Student: The target is an ABM domain-containing protein from Sphingomonadales, possibly just one domain of it: MAFSFLSRFRIKGECEDEFLALAREMEVLAQQEPGTLHYKFFRLAEPGMFAVHESFVDQQADEAHMAYAHNRPLIARIVDCMDGAYERELLFDLEPHPKG

The starting binder is a nanobody: QVQLVESGGGLVQPGGSLRLSCAASGSDYIVYRSGWYRQAPGKQRELVAHIRASGTTNYADSVKGRFTISRDNAKNTVYLQMNSLKPEDTAVYYCNELIWKPPRGGDTSGEFYDSWGQGTQVTVSS

Predicted complex (target, then binder):
Amino acid sequence: MAFSFLSRFRIKGECEDEFLALAREMEVLAQQEPGTLHYKFFRLAEPGMFAVHESFVDQQADEAHMAYAHNRPLIARIVDCMDGAYERELLFDLEPHPKG
Amino acid sequence: QVQLVESGGGLVQPGGSLRLSCAASGSDYIVYRSGWYRQAPGKQRELVAHIRASGTTNYADSVKGRFTISRDNAKNTVYLQMNSLKPEDTAVYYCNELIWKPPRGGDTSGEFYDSWGQGTQVTVSS
């Protein structure tokens, strides 16, 4: 069963160009990661608001993604670009119904 | 846990230079900010310098222009280059890293925690 979530966050106005470059780099690297099924950033309708949709083969693959040496500095820089808390919402497939 | 090991302290004459190193060991952590603090006898611990993941630096006024903080991400090491040392720079210097722990499992948010080294003595005297 895939482990999937959508995270929403605000990016500081002065950091937006840096964030966009970091997000693009993270997407490229994610394509090469075993266990990462989907990893894509989105701009939301509200100015300054963004999201990332992430999907992994399992929870362990999510943890591995965050632990890769090439990802850690990029994640830290993205978090530094955020204005306020980052929060994620777990996503479950509609059909067949996931068992939890 | 993250372990921080400082090195490079010692005795130096006024006007001299020292380079402090702080090597981080362990895995599965994201360094948000690295810094150096110092504590002279009978004084409170004070910030000397910090560097954020973006590379943005901040220095105490008393060391500005004389000290430089930098980080080597490949080696998980942060440095403090101390030039033009003065007797008032004498203190125990502590490495600090603010670590962001991403959410895991059902968590909706991450958390920050501090990690500290044991300190290295810097003594500036003639």

Where do they meet?

Tutor: All structures and outcomes here are a model's predictions, so treat them as plausible guesses rather than measurements. Numbering runs sequentially along each chain, with no antibody scheme.

The site spans target helices, including the stretch from Arg72 to Asp80, and a strand carrying Arg88. In the binder's CDR1, Ile30 rests on the target's Arg72, Ile75 and Ala76, and Tyr32 on Val79 and Asp80. In CDR2, Arg52 and Ser54 bond to that same Asp80. CDR3 lays Trp100, Pro102 and Pro103 across a target patch that includes Met66, Val79 and Tyr86, then hydrogen-bonds to Arg88 through its backbone.

Student: What happens when the binder takes Y29F, R52K and F112W together?

Tutor: That variant ranks worse, with no reliable pose. The binder's Tyr29 and Phe112 only graze the target, whereas its Arg52 forms a salt bridge with the target's Asp80. Lysine keeps the charge but lacks arginine's broad hydrogen-bonding head. That may matter, though any of these changes could be responsible.

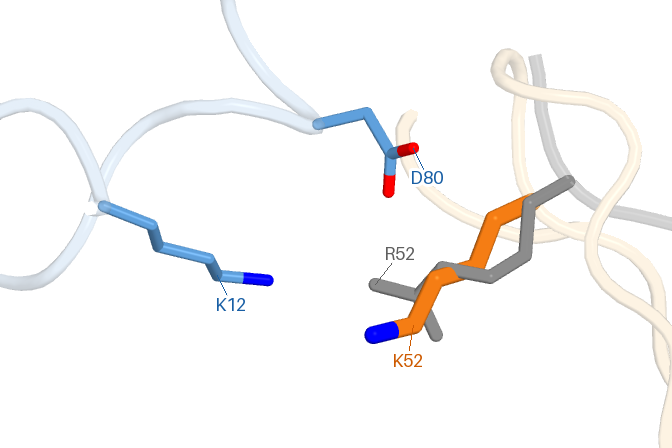
R52K near the target's Lys12 and Asp80, with the old side chain gray, the new one orange and target residues blue. Here and below, any dashes link polar atoms that lie close in one sampled model; the text follows the consensus of the predictions, so the two can differ.

Student: What about G105D?

Tutor: It ranks worse, and the model cannot place it confidently. The binder's Gly105 hydrogen-bonds through its backbone to the target's Arg88. An acid near arginine sounds attractive, but the loop may need glycine's small size or flexibility here.

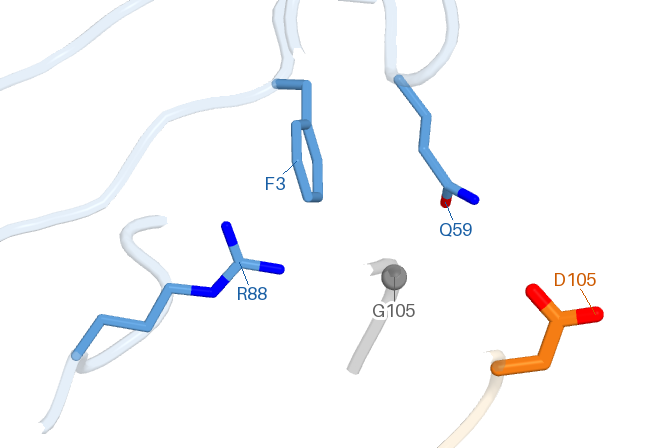
G105D laid onto the earlier design's pose, with the target's Phe3, Gln59 and Arg88.

Student: And Y29V?

Tutor: By the model, this variant is more likely to bind, and it becomes the best design so far. Where tyrosine brushes the target's Arg72, valine makes a backbone hydrogen bond to it, although the binder's Trp100 loses contact with the target's Ile75. Shedding a bulky, little-used ring may let CDR1 settle more comfortably.

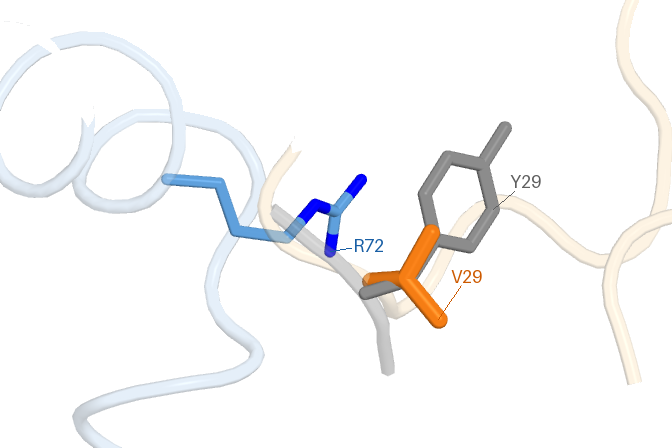
Y29V beside the target's Arg72.

Student: With Val29 kept, how do S54H, W100F and T108W fare?

Tutor: They rank far worse, leaving no trustworthy pose. In the best design so far, Ser54 skims the target's Arg77 and Asp80, Trp100 lies against its Val79 and Tyr86, and Thr108 pairs backbones with its Arg88. Phenylalanine could cover less of that hydrophobic surface, or the other new rings could crowd their neighbours; the effects cannot be separated.

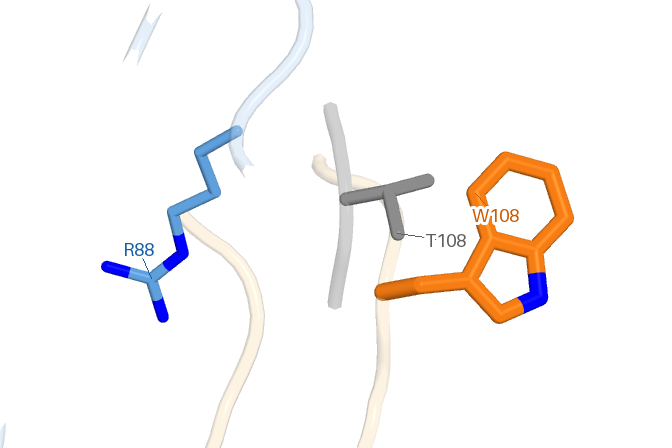
T108W laid onto the earlier design's pose, with the target's Arg88.

Student: What does P102A do?

Tutor: The variant is much less likely to bind, by the model, which finds no convincing pose. The binder's Pro102 sits against the target's Met66. Alanine offers less nonpolar surface and frees the backbone, so it probably weakens both the packing and the shape of CDR3.

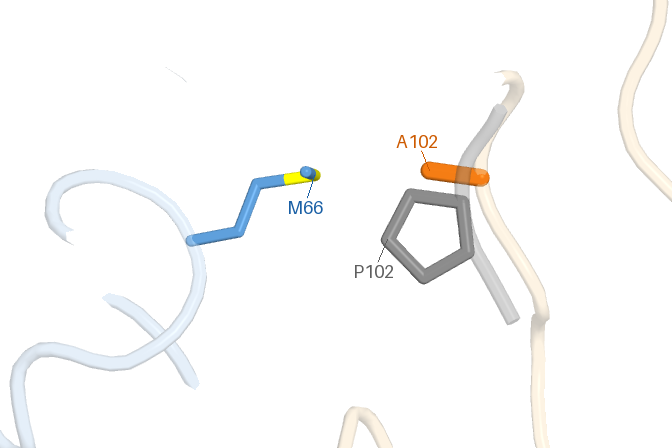
P102A beside the target's Met66.

Student: And P103E, next door?

Tutor: That ranks far worse too, with its placement uncertain. The binder's Pro103 nestles against the target's Tyr86 and Arg88. Glutamate could in principle pair with the arginine, but a compact, rigid ring seems to suit this spot better.

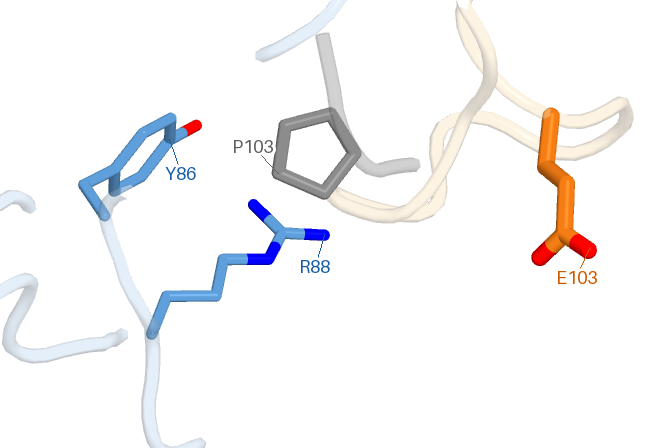
P103E laid onto the earlier design's pose, with the target's Tyr86 and Arg88.

Student: How about V31I, S54N and N58K?

Tutor: The ranking is about the same, so they are not kept. Ile31 touches the target's Ala76 as lightly as valine does, and neither residue at binder position 58 makes a lasting contact. Asn54 turns serine's faint contact into a hydrogen bond with the target's Asp80, without a net gain for the set.

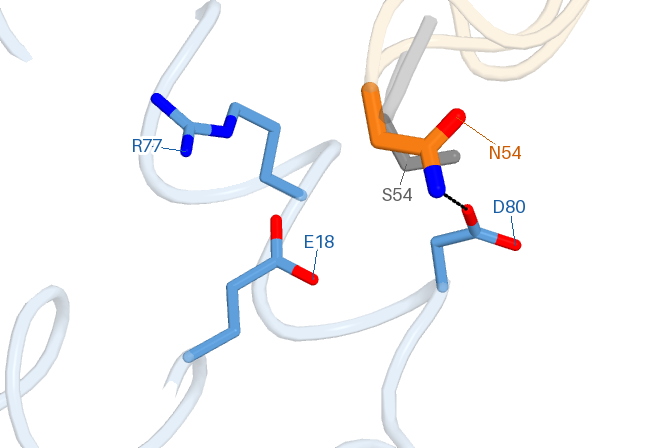
S54N with the target's Glu18, Arg77 and Asp80.

Student: What comes of V29Q?

Tutor: It ranks about level, and Val29 stays. Glutamine loses the backbone hydrogen bond to the target's Arg72 and merely grazes it. That suggests the bond itself is dispensable, and that valine's earlier benefit may owe more to removing tyrosine.

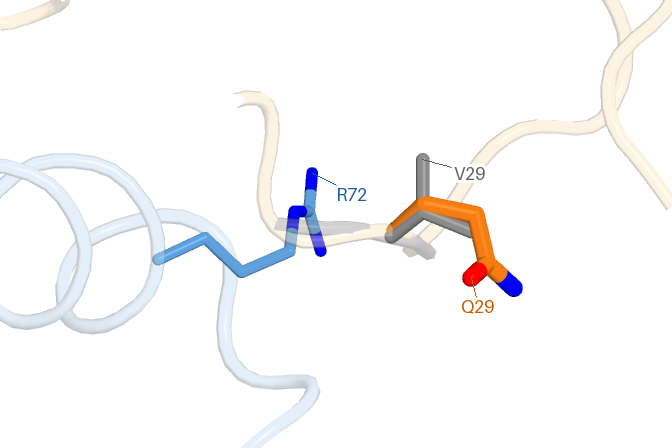
V29Q beside the target's Arg72.

Student: And E111N?

Tutor: It ranks far worse, and no dependable pose emerges. The binder's Glu111 has no steady contact with the target, so the contacts don't explain this. It might support the loop's shape or charge balance.

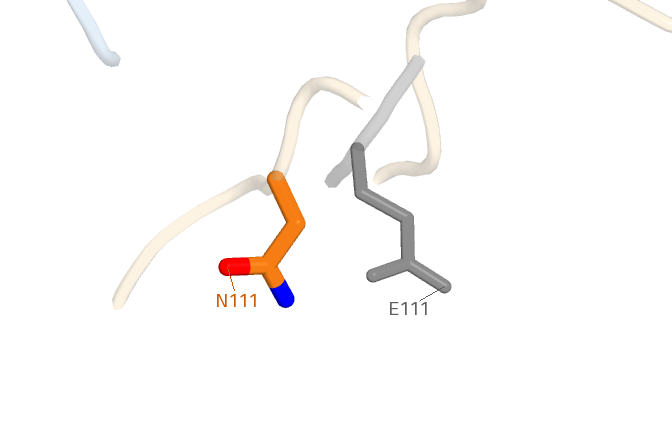
E111N, with no target residue close enough to be drawn.

Student: What does G105R give?

Tutor: A variant far less likely to bind, by the model, and one it cannot position reliably. The change puts a long, positive side chain where the binder's backbone bonds to the target's Arg88. Repulsion may contribute, but since aspartate also does poorly, the loss of glycine is the simpler inference.

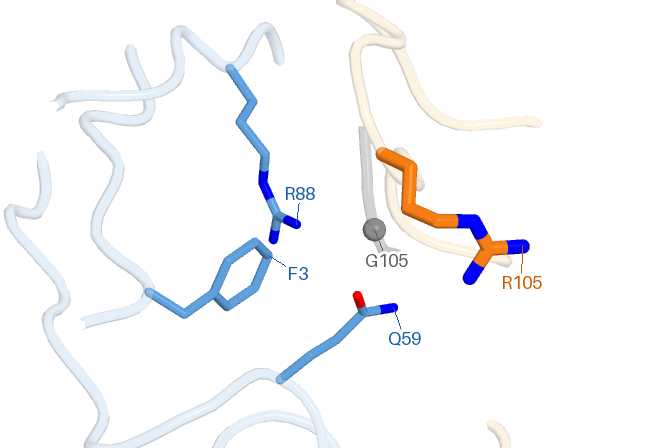
G105R with the target's Phe3, Gln59 and Arg88.

Student: How does F112K fare?

Tutor: It ranks far better and is now the best design so far. Phenylalanine hardly reaches the target's Val79, while lysine lies against Val79 and Met82 and hydrogen-bonds to their backbones. Carbonyl oxygens at the end of a helix are good partners for a positive amino group, which plausibly explains the gain.

Other contacts shift too. The binder's Arg33 gains a salt bridge to the target's Asp80, though it also comes near the like-charged Lys12. The binder's Tyr32 trades its hydrogen bond to Asp80 for contact with Ala76, and its Ile30 leaves Arg72.

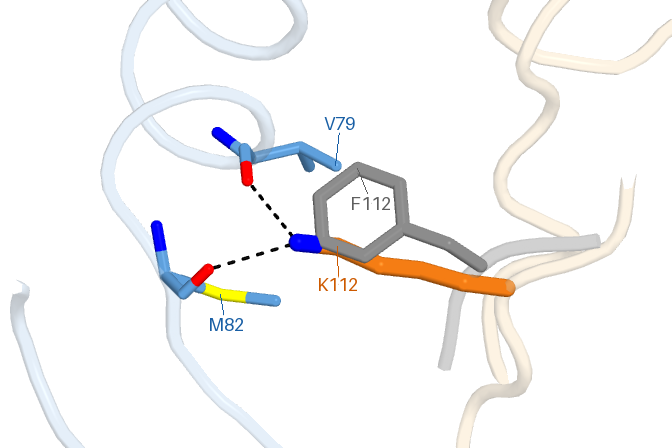
F112K with the target's Val79 and Met82, the old binder laid onto the new pose.

Student: From that design, what about G105M, T108Y and K112I?

Tutor: Together they rank far worse. Met105 loses glycine's bond to the target's Arg88 and just brushes Gln59, while Tyr108 preserves the backbone pairing with Arg88. Ile112 gives up lysine's bonds and only skims the target's Gly84. The binder's Asp107 and Gly110 also lose backbone bonds to the target's Arg88 and Tyr86, respectively. CDR3 seems to loosen its hold on the strand, though no single change can be blamed.

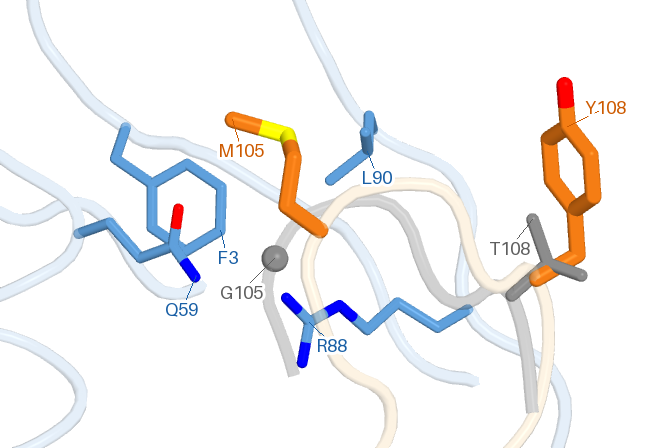
T108Y and G105M with the target's Phe3, Gln59, Arg88 and Leu90.

Student: And D28N, V29G and K112I?

Tutor: This combination ranks worse. Binder position 28 stays out of steady contact, and Gly29 retains the backbone bond to the target's Arg72. Ile112, whose side chain cannot hydrogen-bond, makes no lasting contact, and the binder's Gly110 again loses its pairing with the target's Tyr86. Losing lysine is the likeliest cause, although it is not isolated.

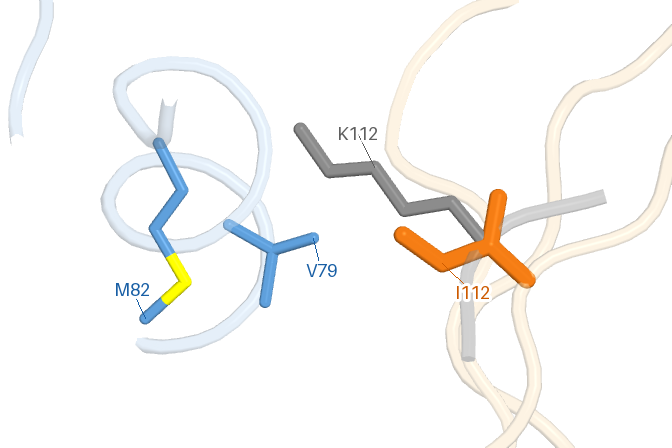
K112I with the target's Val79 and Met82.

Student: What happens with I30N, Y32F and P103Y?

Tutor: By the model, binding is much less likely, and the pose is unresolved. Asparagine puts a polar group where the binder's Ile30 covers the target's nonpolar Ile75 and Ala76. Phe32 drops a hydroxyl from a residue lying against the target's Asp80, and Tyr103 replaces the proline beside the target's Tyr86 and Arg88. Any of these could hurt.

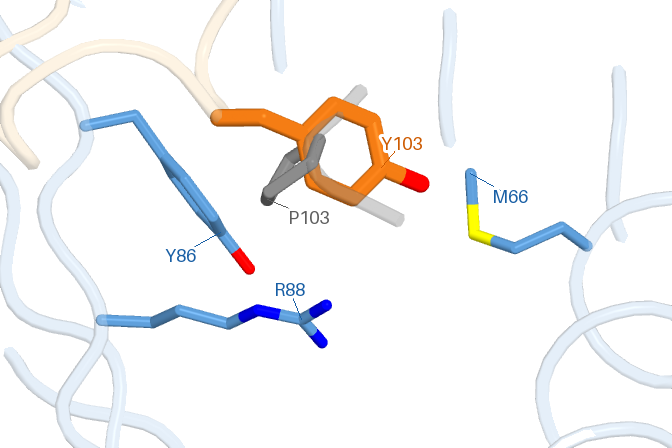
P103Y laid onto the earlier design's pose, with the target's Met66, Tyr86 and Arg88.

Student: How do V31I, R33G and S54N do?

Tutor: They rank better, and all carry forward into the best design so far. Ile31 still only grazes the target's Ala76. Gly33 gives up arginine's salt bridge with the target's Asp80, but also removes a positive charge near its Lys12. Asn54 keeps serine's contact with the target's Arg77 and adds a hydrogen bond to Glu18.

Elsewhere, the binder's Ala53 gains packing and a backbone bond with Asp80, and its Ile30 reaches Met66, while its Trp100 and Lys112 lose packing against Ile75 and Met82, respectively. Removing arginine may let CDR2 sit closer. V31I and S54N brought no gain earlier, but that was with different accompanying changes, so R33G cannot take sole credit.

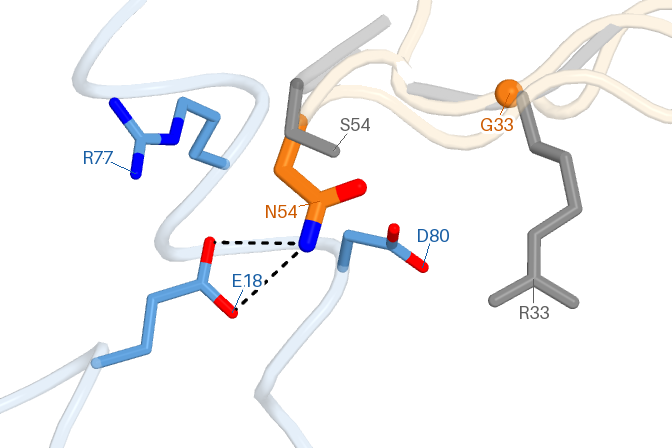
S54N and R33G with the target's Glu18, Arg77 and Asp80.

Student: What about R52K, N54H and T108D on top of that?

Tutor: The variant ranks worse. Lys52 loses arginine's salt bridge and scarcely meets the target's Asp80. His54 stays against the target's Arg77 but drops the bond to Glu18, while Asp108 keeps the backbone pairing with Arg88. The lost polar bonds in CDR2 are a plausible cause.

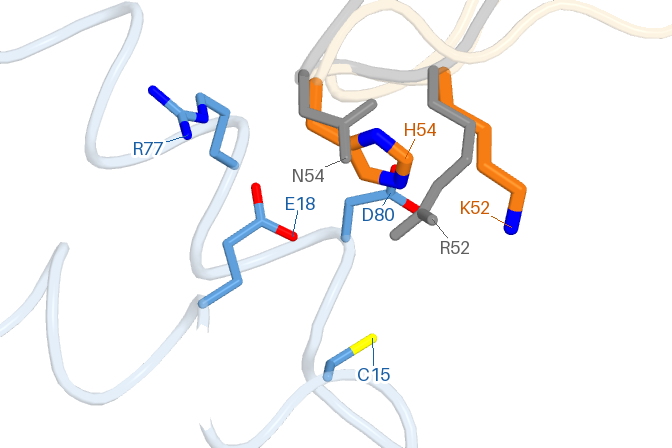
N54H and R52K with the target's Cys15, Glu18, Arg77 and Asp80.

Student: And S109R?

Tutor: Its rank is essentially unchanged, so it is not kept. Serine lightly touches the target's Tyr86 and Glu87, whereas arginine leans on Glu87 and forms a salt bridge with it. Such a bridge may barely repay the cost of shedding water and ordering a long side chain.

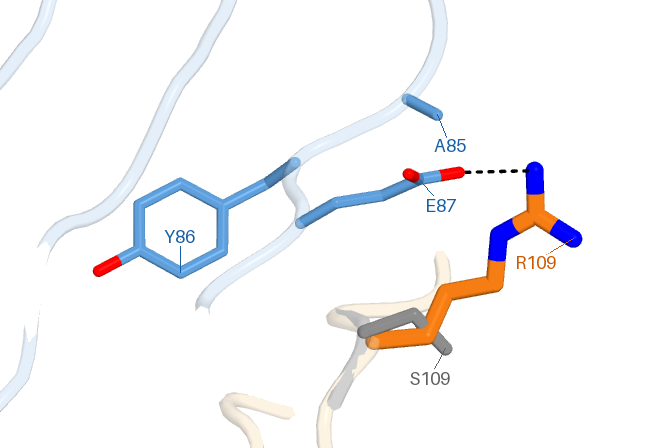
S109R with the target's Ala85, Tyr86 and Glu87.

Student: Which design is best overall?

Tutor: The one carrying Y29V, V31I, R33G, S54N and F112K. It ranks far better than the start, and its predicted interface is confident.

Its sequence is: QVQLVESGGGLVQPGGSLRLSCAASGSDVIIYGSGWYRQAPGKQRELVAHIRANGTTNYADSVKGRFTISRDNAKNTVYLQMNSLKPEDTAVYYCNELIWKPPRGGDTSGEKYDSWGQGTQVTVSS

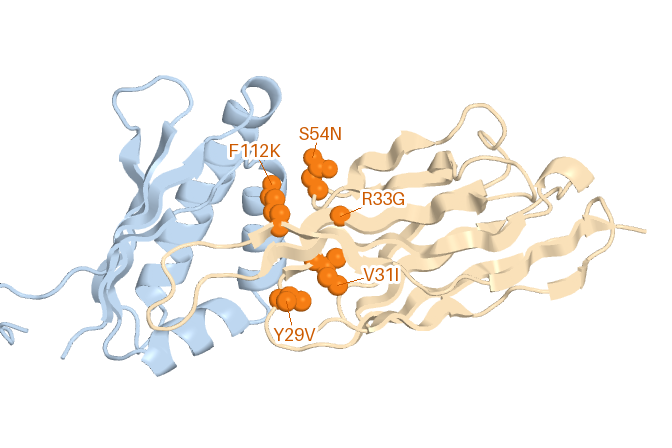
The final complex, with the target pale blue, the binder pale orange and side chains that differ from the start as orange spheres.

Student: So what does this target want from a binder?

Tutor: The predictions favor nonpolar cover for the target's Met66, Ile75, Ala76, Val79 and Tyr86, supplied by the binder's Ile30, Tyr32, Trp100, Pro102 and Pro103. They also favor a CDR3 backbone that bonds to the target's Tyr86 and Arg88, with glycine at binder position 105.

Around that core, the clearest gain comes from the binder's Lys112 reaching the target backbone at Val79 and Met82. Arg52 facing the target's Asp80, Asn54 facing its Glu18, and a small residue at binder position 33 also look favorable, though each is judged only in combination. Binder position 29 does well with valine or glutamine in place of tyrosine.

The predictions argue against replacing the binder's Pro102, Pro103, Gly105 or even the noncontacting Glu111, and against a hydrophobic residue at 112. An added salt bridge or hydrogen bond does not by itself guarantee a better rank.